# Editing a nanobody against a bacterial globin

The target is a globin domain-containing protein from Rhodobacterales, and the sequence here may be just one domain of it. The site of interest is a mostly helical surface that mixes hydrophobic and charged side chains.

Target sequence: MTDPIATIRRTWALAAAAPEDTARVFYSTLFRVNPESQALFRNDLDAQGDKLMETLGFIVDNLENEEALMVAARDLAIRHVAYGVKAEDYDSVGFALIATLETLLGSEFDAEARATWIEVYGTLSKAMIEAAYPA

Starting nanobody: QVQLVESGGGLVQAGGSLRLSCAASGRTSNILSMGWFRQAPGKEREFVAVVYWAFGDTDYAHSVKGRFTISRDNAKNTVYLQMNSLKPEDTAVYYCAVRSSQRGLTFYTYWGQGTQVTVSS

A model of the two together, with the target as the first chain:
């Protein structure tokens, strides 16, 4: 009976308390699991880390406003096509996000939180992929 | 509405193996995860294993790690549970479950009818 929005916000607040560490672990993990993605971030990793944390914070702040969240997610996905992001990159990003939360939060990132983050990410990434790469 | 069809249950001696399958049909475009739960007589339903559609991640109950493997058929919205080294305590009705989104972050769980697994000593 856990509220998924409350779960996301509680665990995100812990990660967002250390935003530079969060971004660093995320990119380290992403580049390890998808080395080709490194070309997308070659020139300005600090600025990309700041933008990552801002974007995730916006998503977390708007979880109740599904319409606004989906519009913003679709717009973001379309812009990422111009950066060279491909549909298959979304799996690596999701894995890196979950692994980052596991690394930083330890026991605070329990099985229920992990399941909730994976399912929320799956919902958002599906909408983003459909917007950016329509059949 | 997602409909689930389970198969593969039966009677097996301890140490044996069974493979359960569960096929999802209906509104399958928004599946988030599929998995297995079980319920032994007089006990509450308990989690066994799950596979997530996002990046194919899996998770297992501690009691079945190393003995059970969940997998999915990417083309068929079907999940399998390979159960090896079965023990009498694995005897239960095994239920397939699918978790689906309906309006973004509103998630629903659909259940199969269950399939009996009986492990004799």
């Amino acid at each position: 009976m856990t509220d998924p929005i409350a779960t996301i916000r509680r665990t995100w607040a812990l990660a967002a308390a250390a935003p530079e560490d969060t971004a660093r672990v995320f990119y380290s993990t992403l580049f390890r699991v998808n080395p080709e993605s490194q070309a997308l971030f070659r020139n300005d990793l600090d600025a990309q880390g700041d933008k990552l944390m801002e974007t995730l914070g916006f998503i977390v702040d708007n979880l109740e406003n599904e319409e606004a969240l989906m519009v913003a997610a679709r717009d973001l996905a379309i812009r990422h096509v111009a950066y060279g992001v491909k549909a298959e990159d979304y799996d690596s990003v999701g894995f890196a996000l979950i692994a980052t939360l596991e690394t930083l939060l330890g026991s605070e990132f329990d099985a229920e939180a992990r399941a909730t983050w994976i399912e929320v990410y799956g919902t958002l990434s599906k909408a983003m992929i459909e917007a950016a790469y329509p059949a | 509405q997602v409909q689930l069809v389970e198969s593969g249950g039966g009677l097996v001696q301890a140490g044996g193996s069974l493979r359960l399958s569960c096929a999802a049909s209906g509104r399958t475009s928004n599946i988030l995860s599929m998995g297995w739960f079980r319920q032994a007589p007089g006990k509450e339903r308990e989690f066994v294993a799950v596979v997530y559609w996002a990046f194919g991640d899996t998770d297992y109950a501690h009691s079945v790690k190393g003995r059970f493997t969940i997998s999915r058929d990417n083309a068929k919205n079907t999940v399998y549970l390979q159960m090896n080294s079965l023990k009498p305590e694995d005897t239960a009705v095994y239920y397939c479950a699918v978790r689906s989104s309906q309006r973004g972050l509103t998630f629903y769980t659909y259940w199969g009818q269950g399939t009996q697994v009986t492990v004799s000593s």

All structures and binding outcomes here are computed, and none has been measured. Each mutant is compared with its parent, the best design so far. Edited residues always belong to the nanobody, and numbering runs sequentially along each chain rather than by an antibody scheme.

## Serine in place of Phe55

Introducing serine in place of Phe55 lowers predicted affinity. The edit strips an aromatic ring from CDR2, the second binding loop, but neither design docks reliably, so contacts cannot explain the result.

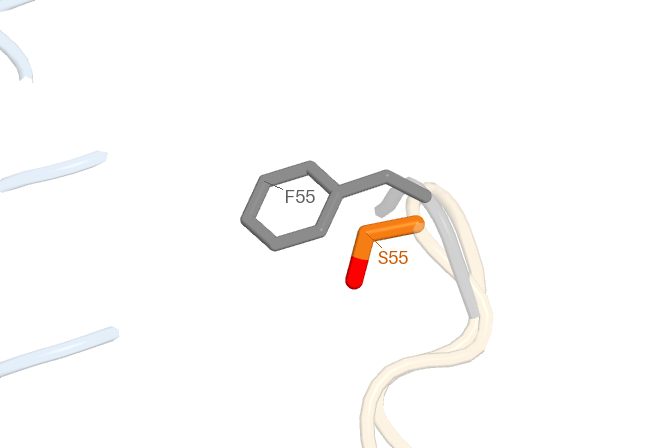
Serine in place of Phe55, overlaid with the old side chain gray and the new orange; target residues, blue in other close-ups, are too distant to draw. The close-ups each come from a single predicted structure, whose polar contacts are dashed; the text goes by what most predictions agree on, which may be fewer bonds.

## Proline, valine and leucine at 29, 54 and 103

This mutant has proline in place of Ser29, valine in place of Ala54 and leucine in place of Arg103, and is a looser predicted binder than the parent. All three loops become more hydrophobic without settling into a dependable binding position.

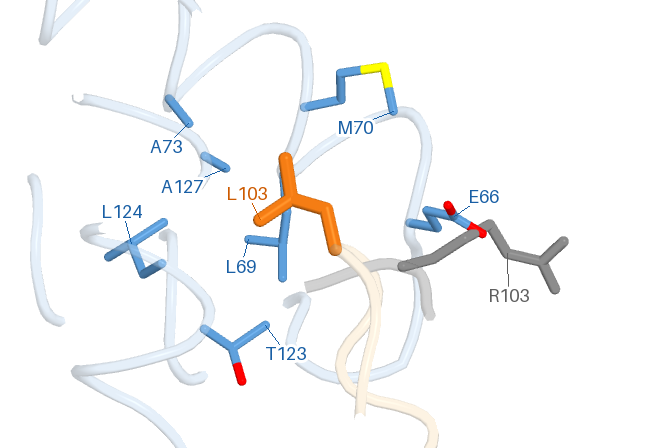
Leucine in place of Arg103, overlaid near target Glu66, Leu69, Met70 and Leu124.

## Arginine, lysine and glycine at 33, 101 and 105

Modelled binding is worse with arginine in place of Ser33, lysine in place of Ser101 and glycine in place of Leu105. The nanobody gains positive charge and loses a hydrophobic side chain, and its placement stays uncertain.

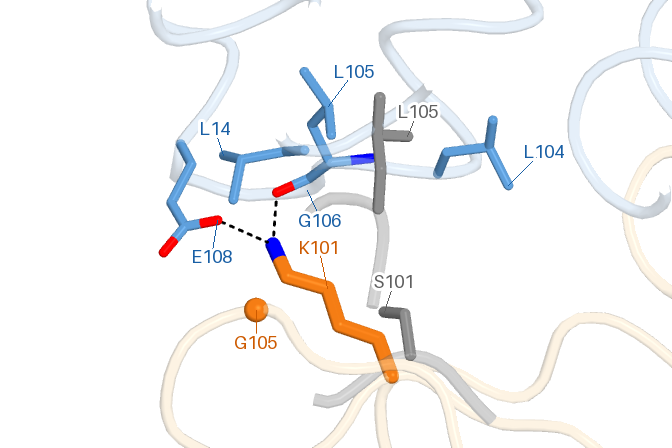
Lysine in place of Ser101 and glycine in place of Leu105, overlaid near the target's Leu14, Leu104, Leu105 and Glu108.

## Arginine, serine and asparagine at 52, 57 and 99

Putting arginine in place of Tyr52, serine in place of Asp57 and asparagine in place of Arg99 reduces expected affinity. Without a trustworthy complex, the loss cannot be traced to any one edit.

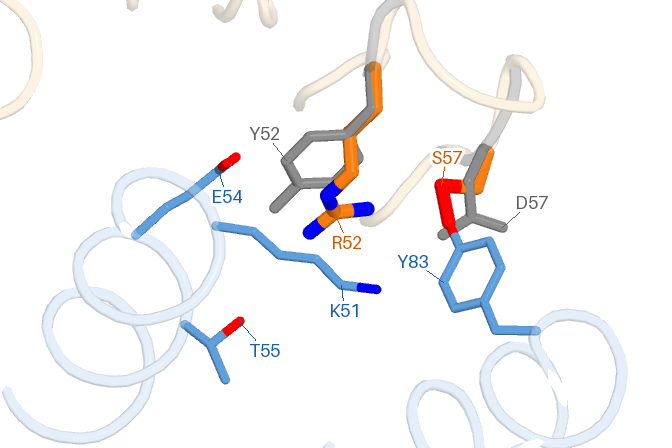
Arginine in place of Tyr52 and serine in place of Asp57, overlaid near target Lys51, Glu54, Thr55 and Tyr83.

## Histidine in place of Phe107

Here the edit is histidine in place of Phe107, and the computed result is a looser binder. CDR3 gets a smaller, more polar ring, but the docking is too uncertain to show why that matters.

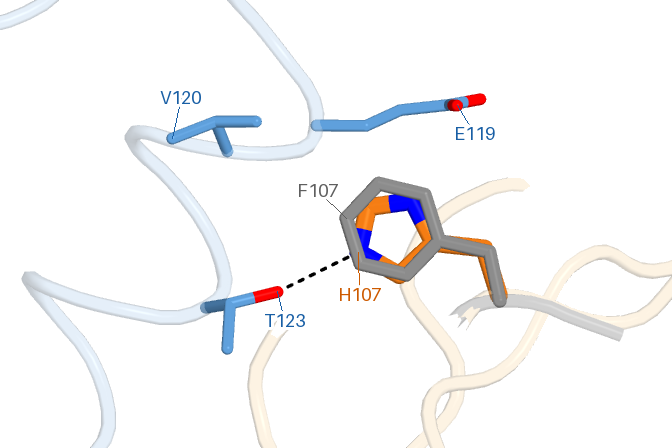
Histidine in place of Phe107, beside target Glu119, Val120 and Thr123.

## Aspartate in place of Leu105

Predicted binding with aspartate in place of Leu105 is worse than the parent's. A charge is costly to bury, which may be the reason, though neither design offers reliable contacts to check.

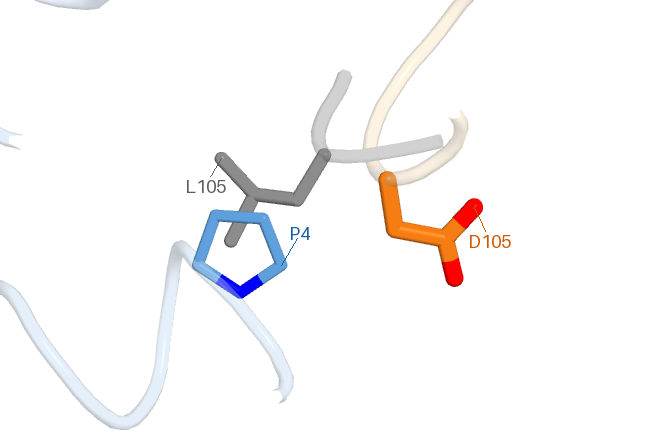
Aspartate in place of Leu105, overlaid near target Pro4.

## Serine in place of Arg99

Introducing serine in place of Arg99 lowers modelled affinity. CDR3 loses a long, positive side chain, and how the proteins meet remains unresolved.

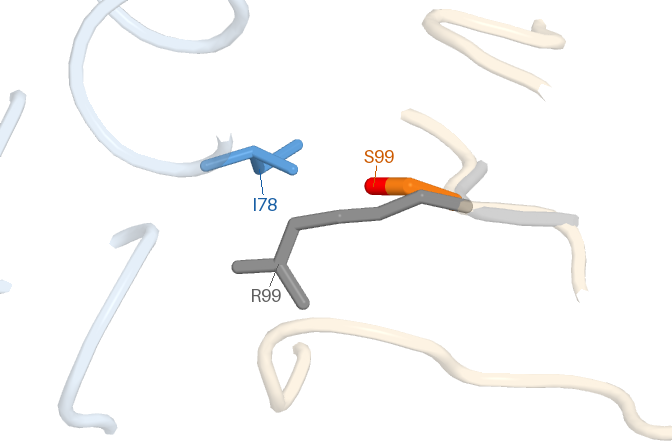
Serine in place of Arg99, overlaid near target Ile78.

## Phenylalanine, alanine, asparagine and proline at 32, 101, 104 and 105

This mutant combines phenylalanine in place of Leu32, alanine in place of Ser101, asparagine in place of Gly104 and proline in place of Leu105, and is predicted to bind more loosely. Losing glycine and gaining proline could restrict CDR3, but no credible complex supports an explanation.

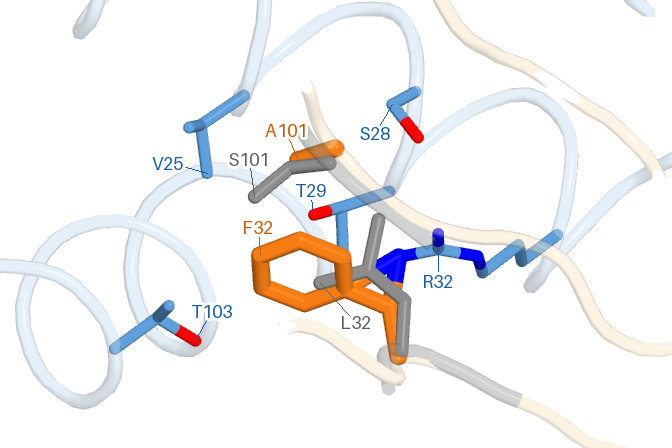
Phenylalanine in place of Leu32 and alanine in place of Ser101, overlaid near target Val25, Ser28, Thr29 and Arg32.

## Tyrosine, phenylalanine, aspartate and lysine at 30, 32, 52 and 99

With tyrosine in place of Asn30, phenylalanine in place of Leu32, aspartate in place of Tyr52 and lysine in place of Arg99, computed binding is worse. There are no dependable contacts to interpret, and the starting nanobody remains the parent.

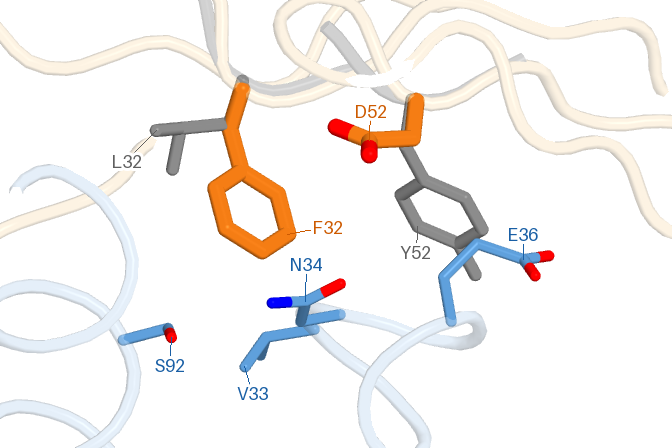
Phenylalanine in place of Leu32 and aspartate in place of Tyr52, overlaid near target Val33, Asn34, Glu36 and Ser92.

## Phenylalanine in place of Leu105

Introducing phenylalanine in place of Leu105 raises predicted affinity. Unlike its parent, this mutant docks convincingly, with the new CDR3 ring resting against target Leu63, Leu69, Val120, Thr123 and Leu124. A broad, rigid ring probably fills this largely hydrophobic patch better than leucine, and such surroundings would also be a poor home for the aspartate tried earlier. This mutant becomes the parent.

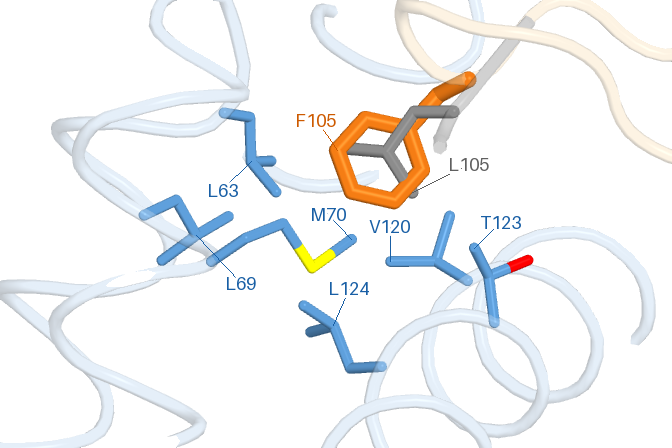
Phenylalanine in place of Leu105, among target Leu63, Leu69, Met70, Val120, Thr123 and Leu124.

## Glutamine, histidine and methionine at 30, 99 and 105

The edits here are glutamine in place of Asn30, histidine in place of Arg99 and methionine in place of Phe105, and the modelled binder is far looser. In the parent, Asn30 only grazes target Lys126, Arg99 forms a salt bridge with target Glu119, and Phe105 occupies the hydrophobic patch. The mutant has no reliable placement. Losing the bridge, the ring or both is a plausible cause, but their effects cannot be separated.

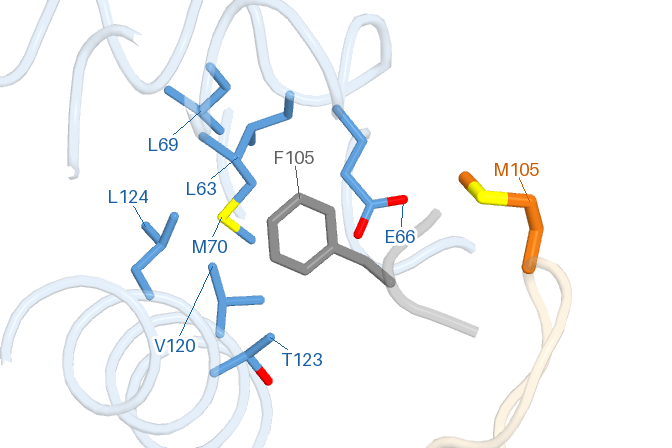
Methionine in place of Phe105, overlaid near target Leu63, Leu69, Val120 and Leu124.

## Methionine in place of Ser101

Expected binding with methionine in place of Ser101 is far worse than the parent's. The small CDR3 serine just brushes target Thr123, yet replacing it leaves the whole docking uncertain. So faint a contact does not explain so large a loss.

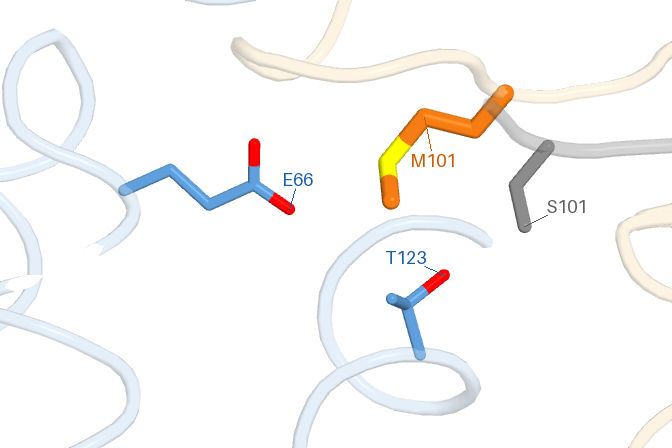
Methionine in place of Ser101, beside target Glu66 and Thr123.

## Aspartate at 29, leucines at 55 and 57

Introducing aspartate in place of Ser29, leucine in place of Phe55 and leucine in place of Asp57 greatly raises predicted affinity. Position 29 in CDR1 keeps its backbone hydrogen bond to target Lys126. In CDR2, Leu55 retains the ring's packing against target Asp91, Gly94, Phe95 and Tyr121, but gives up Ile98 and Ile118.

Leu57 loses the aspartate's salt bridge to target Arg114, stays against Ile118 and adds Phe95. The nanobody's Asp59 now pairs with that arginine, while its Phe105 slips off target Leu124. The gain may come from covering more hydrophobic surface while still satisfying the arginine, though no edit is tested alone. All three are carried forward.

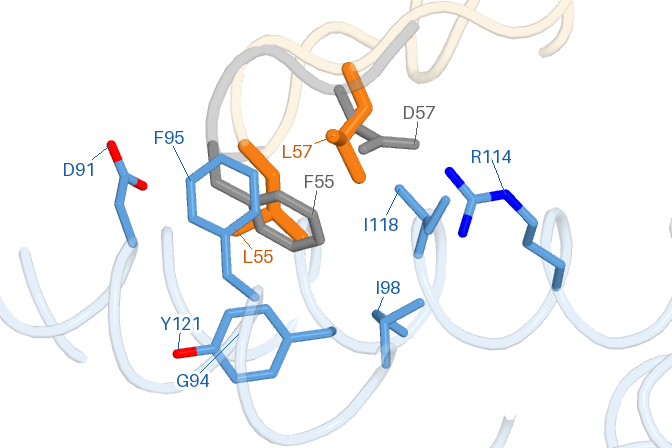
Leucines in place of Phe55 and Asp57, beside target Asp91, Phe95, Arg114, Ile118 and Tyr121.

## Asparagine, leucine, methionine and lysine at 32, 53, 101 and 108

This mutant carries asparagine in place of Leu32, leucine in place of Trp53, methionine in place of Ser101 and lysine in place of Tyr108, and is a tighter predicted binder. Where Leu32 simply leans on target Glu119, Asn32 also hydrogen bonds to that residue's backbone and to target Thr123, as a hydrocarbon side chain cannot.

Met101 lies against target Val120 and Thr123, whereas this parent's serine makes no lasting contact. Positions 53 and 108 have no steady hold on the target before or after. Elsewhere, the nanobody's Phe105 trades target Thr123 for Glu66 and Leu124, and its Arg99 loses packing against target Glu119.

Methionine at 101 was very costly alone in an earlier parent, so its effect may depend on its surroundings, or the other edits may outweigh it. All four pass into the new parent.

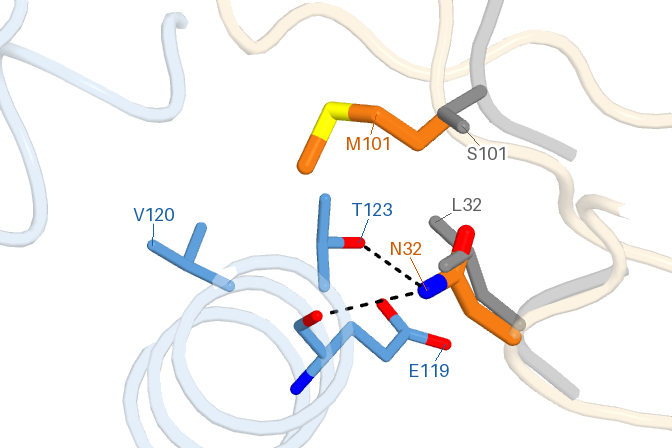
Asparagine in place of Leu32 and methionine in place of Ser101, beside target Glu119, Val120 and Thr123.

## Isoleucine in place of Tyr52

Computed binding with isoleucine in place of Tyr52 is far worse. The CDR2 tyrosine lies across target Ala115, Ile118 and Glu119, and without it the nanobody no longer docks reliably. Hydrophobicity alone seems insufficient: a short, branched side chain probably cannot cover the helix as a flat ring does.

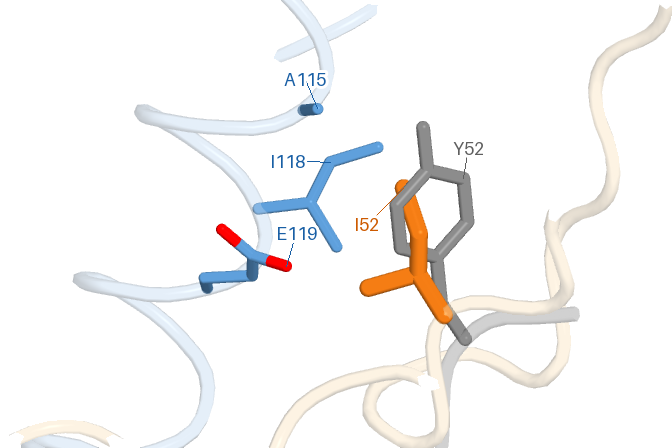
Isoleucine in place of Tyr52, beside target Ala115, Ile118 and Glu119.

## Glutamine in place of Asp29

Introducing glutamine in place of Asp29 leaves predicted affinity about the same. Both make the hydrogen bond to target Lys126 through their backbone, which likely explains the tolerance. The parent keeps Asp29.

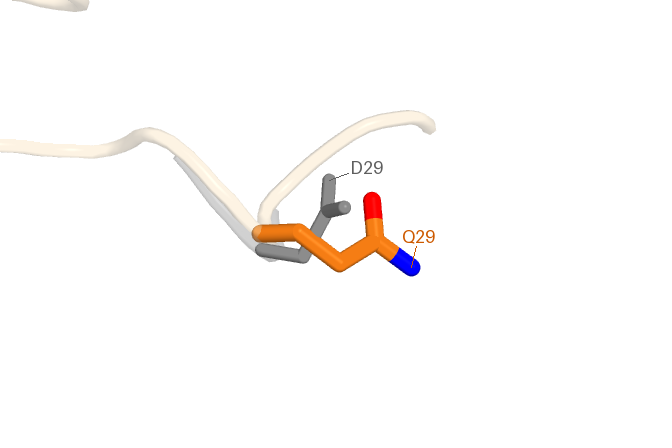
Glutamine in place of Asp29, with no target residue near enough to draw.

## Glutamate in place of Tyr52

The edit is glutamate in place of Tyr52, and the modelled binder is far looser than the parent. Glu52 touches target Ile118 and Gly122 but lacks the tyrosine's contacts with Ala115 and Glu119. CDR1 suffers too: Asp29 loses its bond to target Lys126, and Asn32 lets go of target Glu119.

New packing by the nanobody's Ser33, Phe47 and Leu55, against target Glu119, Ala111 and Tyr90 respectively, does not compensate. As with isoleucine, the missing ring is a likely cause, perhaps compounded here by repulsion from target Glu119. Tyr52 stays.

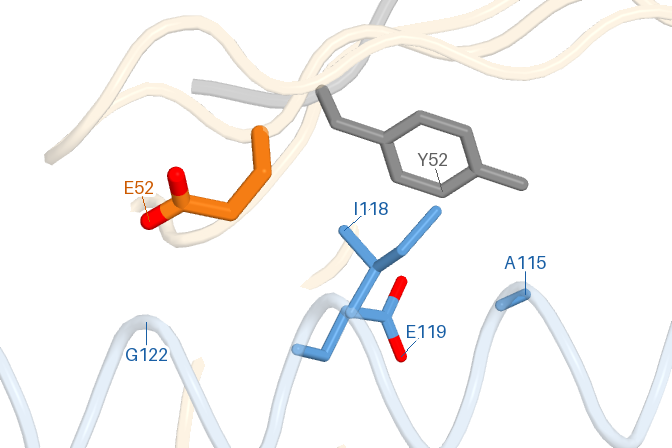
Glutamate in place of Tyr52, beside target Ala115, Ile118, Glu119 and Gly122.

## What this target wants from a binder

The best design carries Asp29, Asn32, Leu53, Leu55, Leu57, Met101, Phe105 and Lys108. It has a confidently modelled interface and is predicted to bind far better than the start.

Final nanobody: QVQLVESGGGLVQAGGSLRLSCAASGRTDNINSMGWFRQAPGKEREFVAVVYLALGLTDYAHSVKGRFTISRDNAKNTVYLQMNSLKPEDTAVYYCAVRSMQRGFTFKTYWGQGTQVTVSS

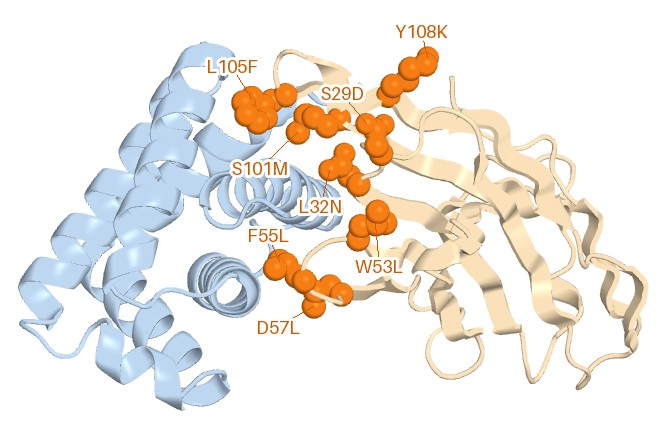
The whole final complex, with the target pale blue, the nanobody pale orange and side chains that differ from the start as orange spheres.

The predictions favor aromatic rings at two nanobody positions: phenylalanine at 105, in the patch around target Leu63, Leu69, Val120 and Leu124, and tyrosine at 52, across target Ala115, Ile118 and Glu119. Leucines at 55 and 57 extend the hydrophobic cover around target Phe95, Ile118 and Tyr121, while the nanobody's Phe107 rests on target Pro4, Thr116 and Glu119.

They also favor partners for the target's charges. Arginine at 99 bridges to target Glu112 and Glu119, small polar side chains at 32 and 33 add hydrogen bonds around Glu119, and aspartate at 59 pairs with target Arg114. Position 29 works through its backbone and accepts aspartate or glutamine.

The predictions argue against giving up the rings at 52, 105 and 107, placing acidic side chains at 52 or 105, or removing Arg99. Methionine at 101 calls for caution, since it is favored only in the company of other edits.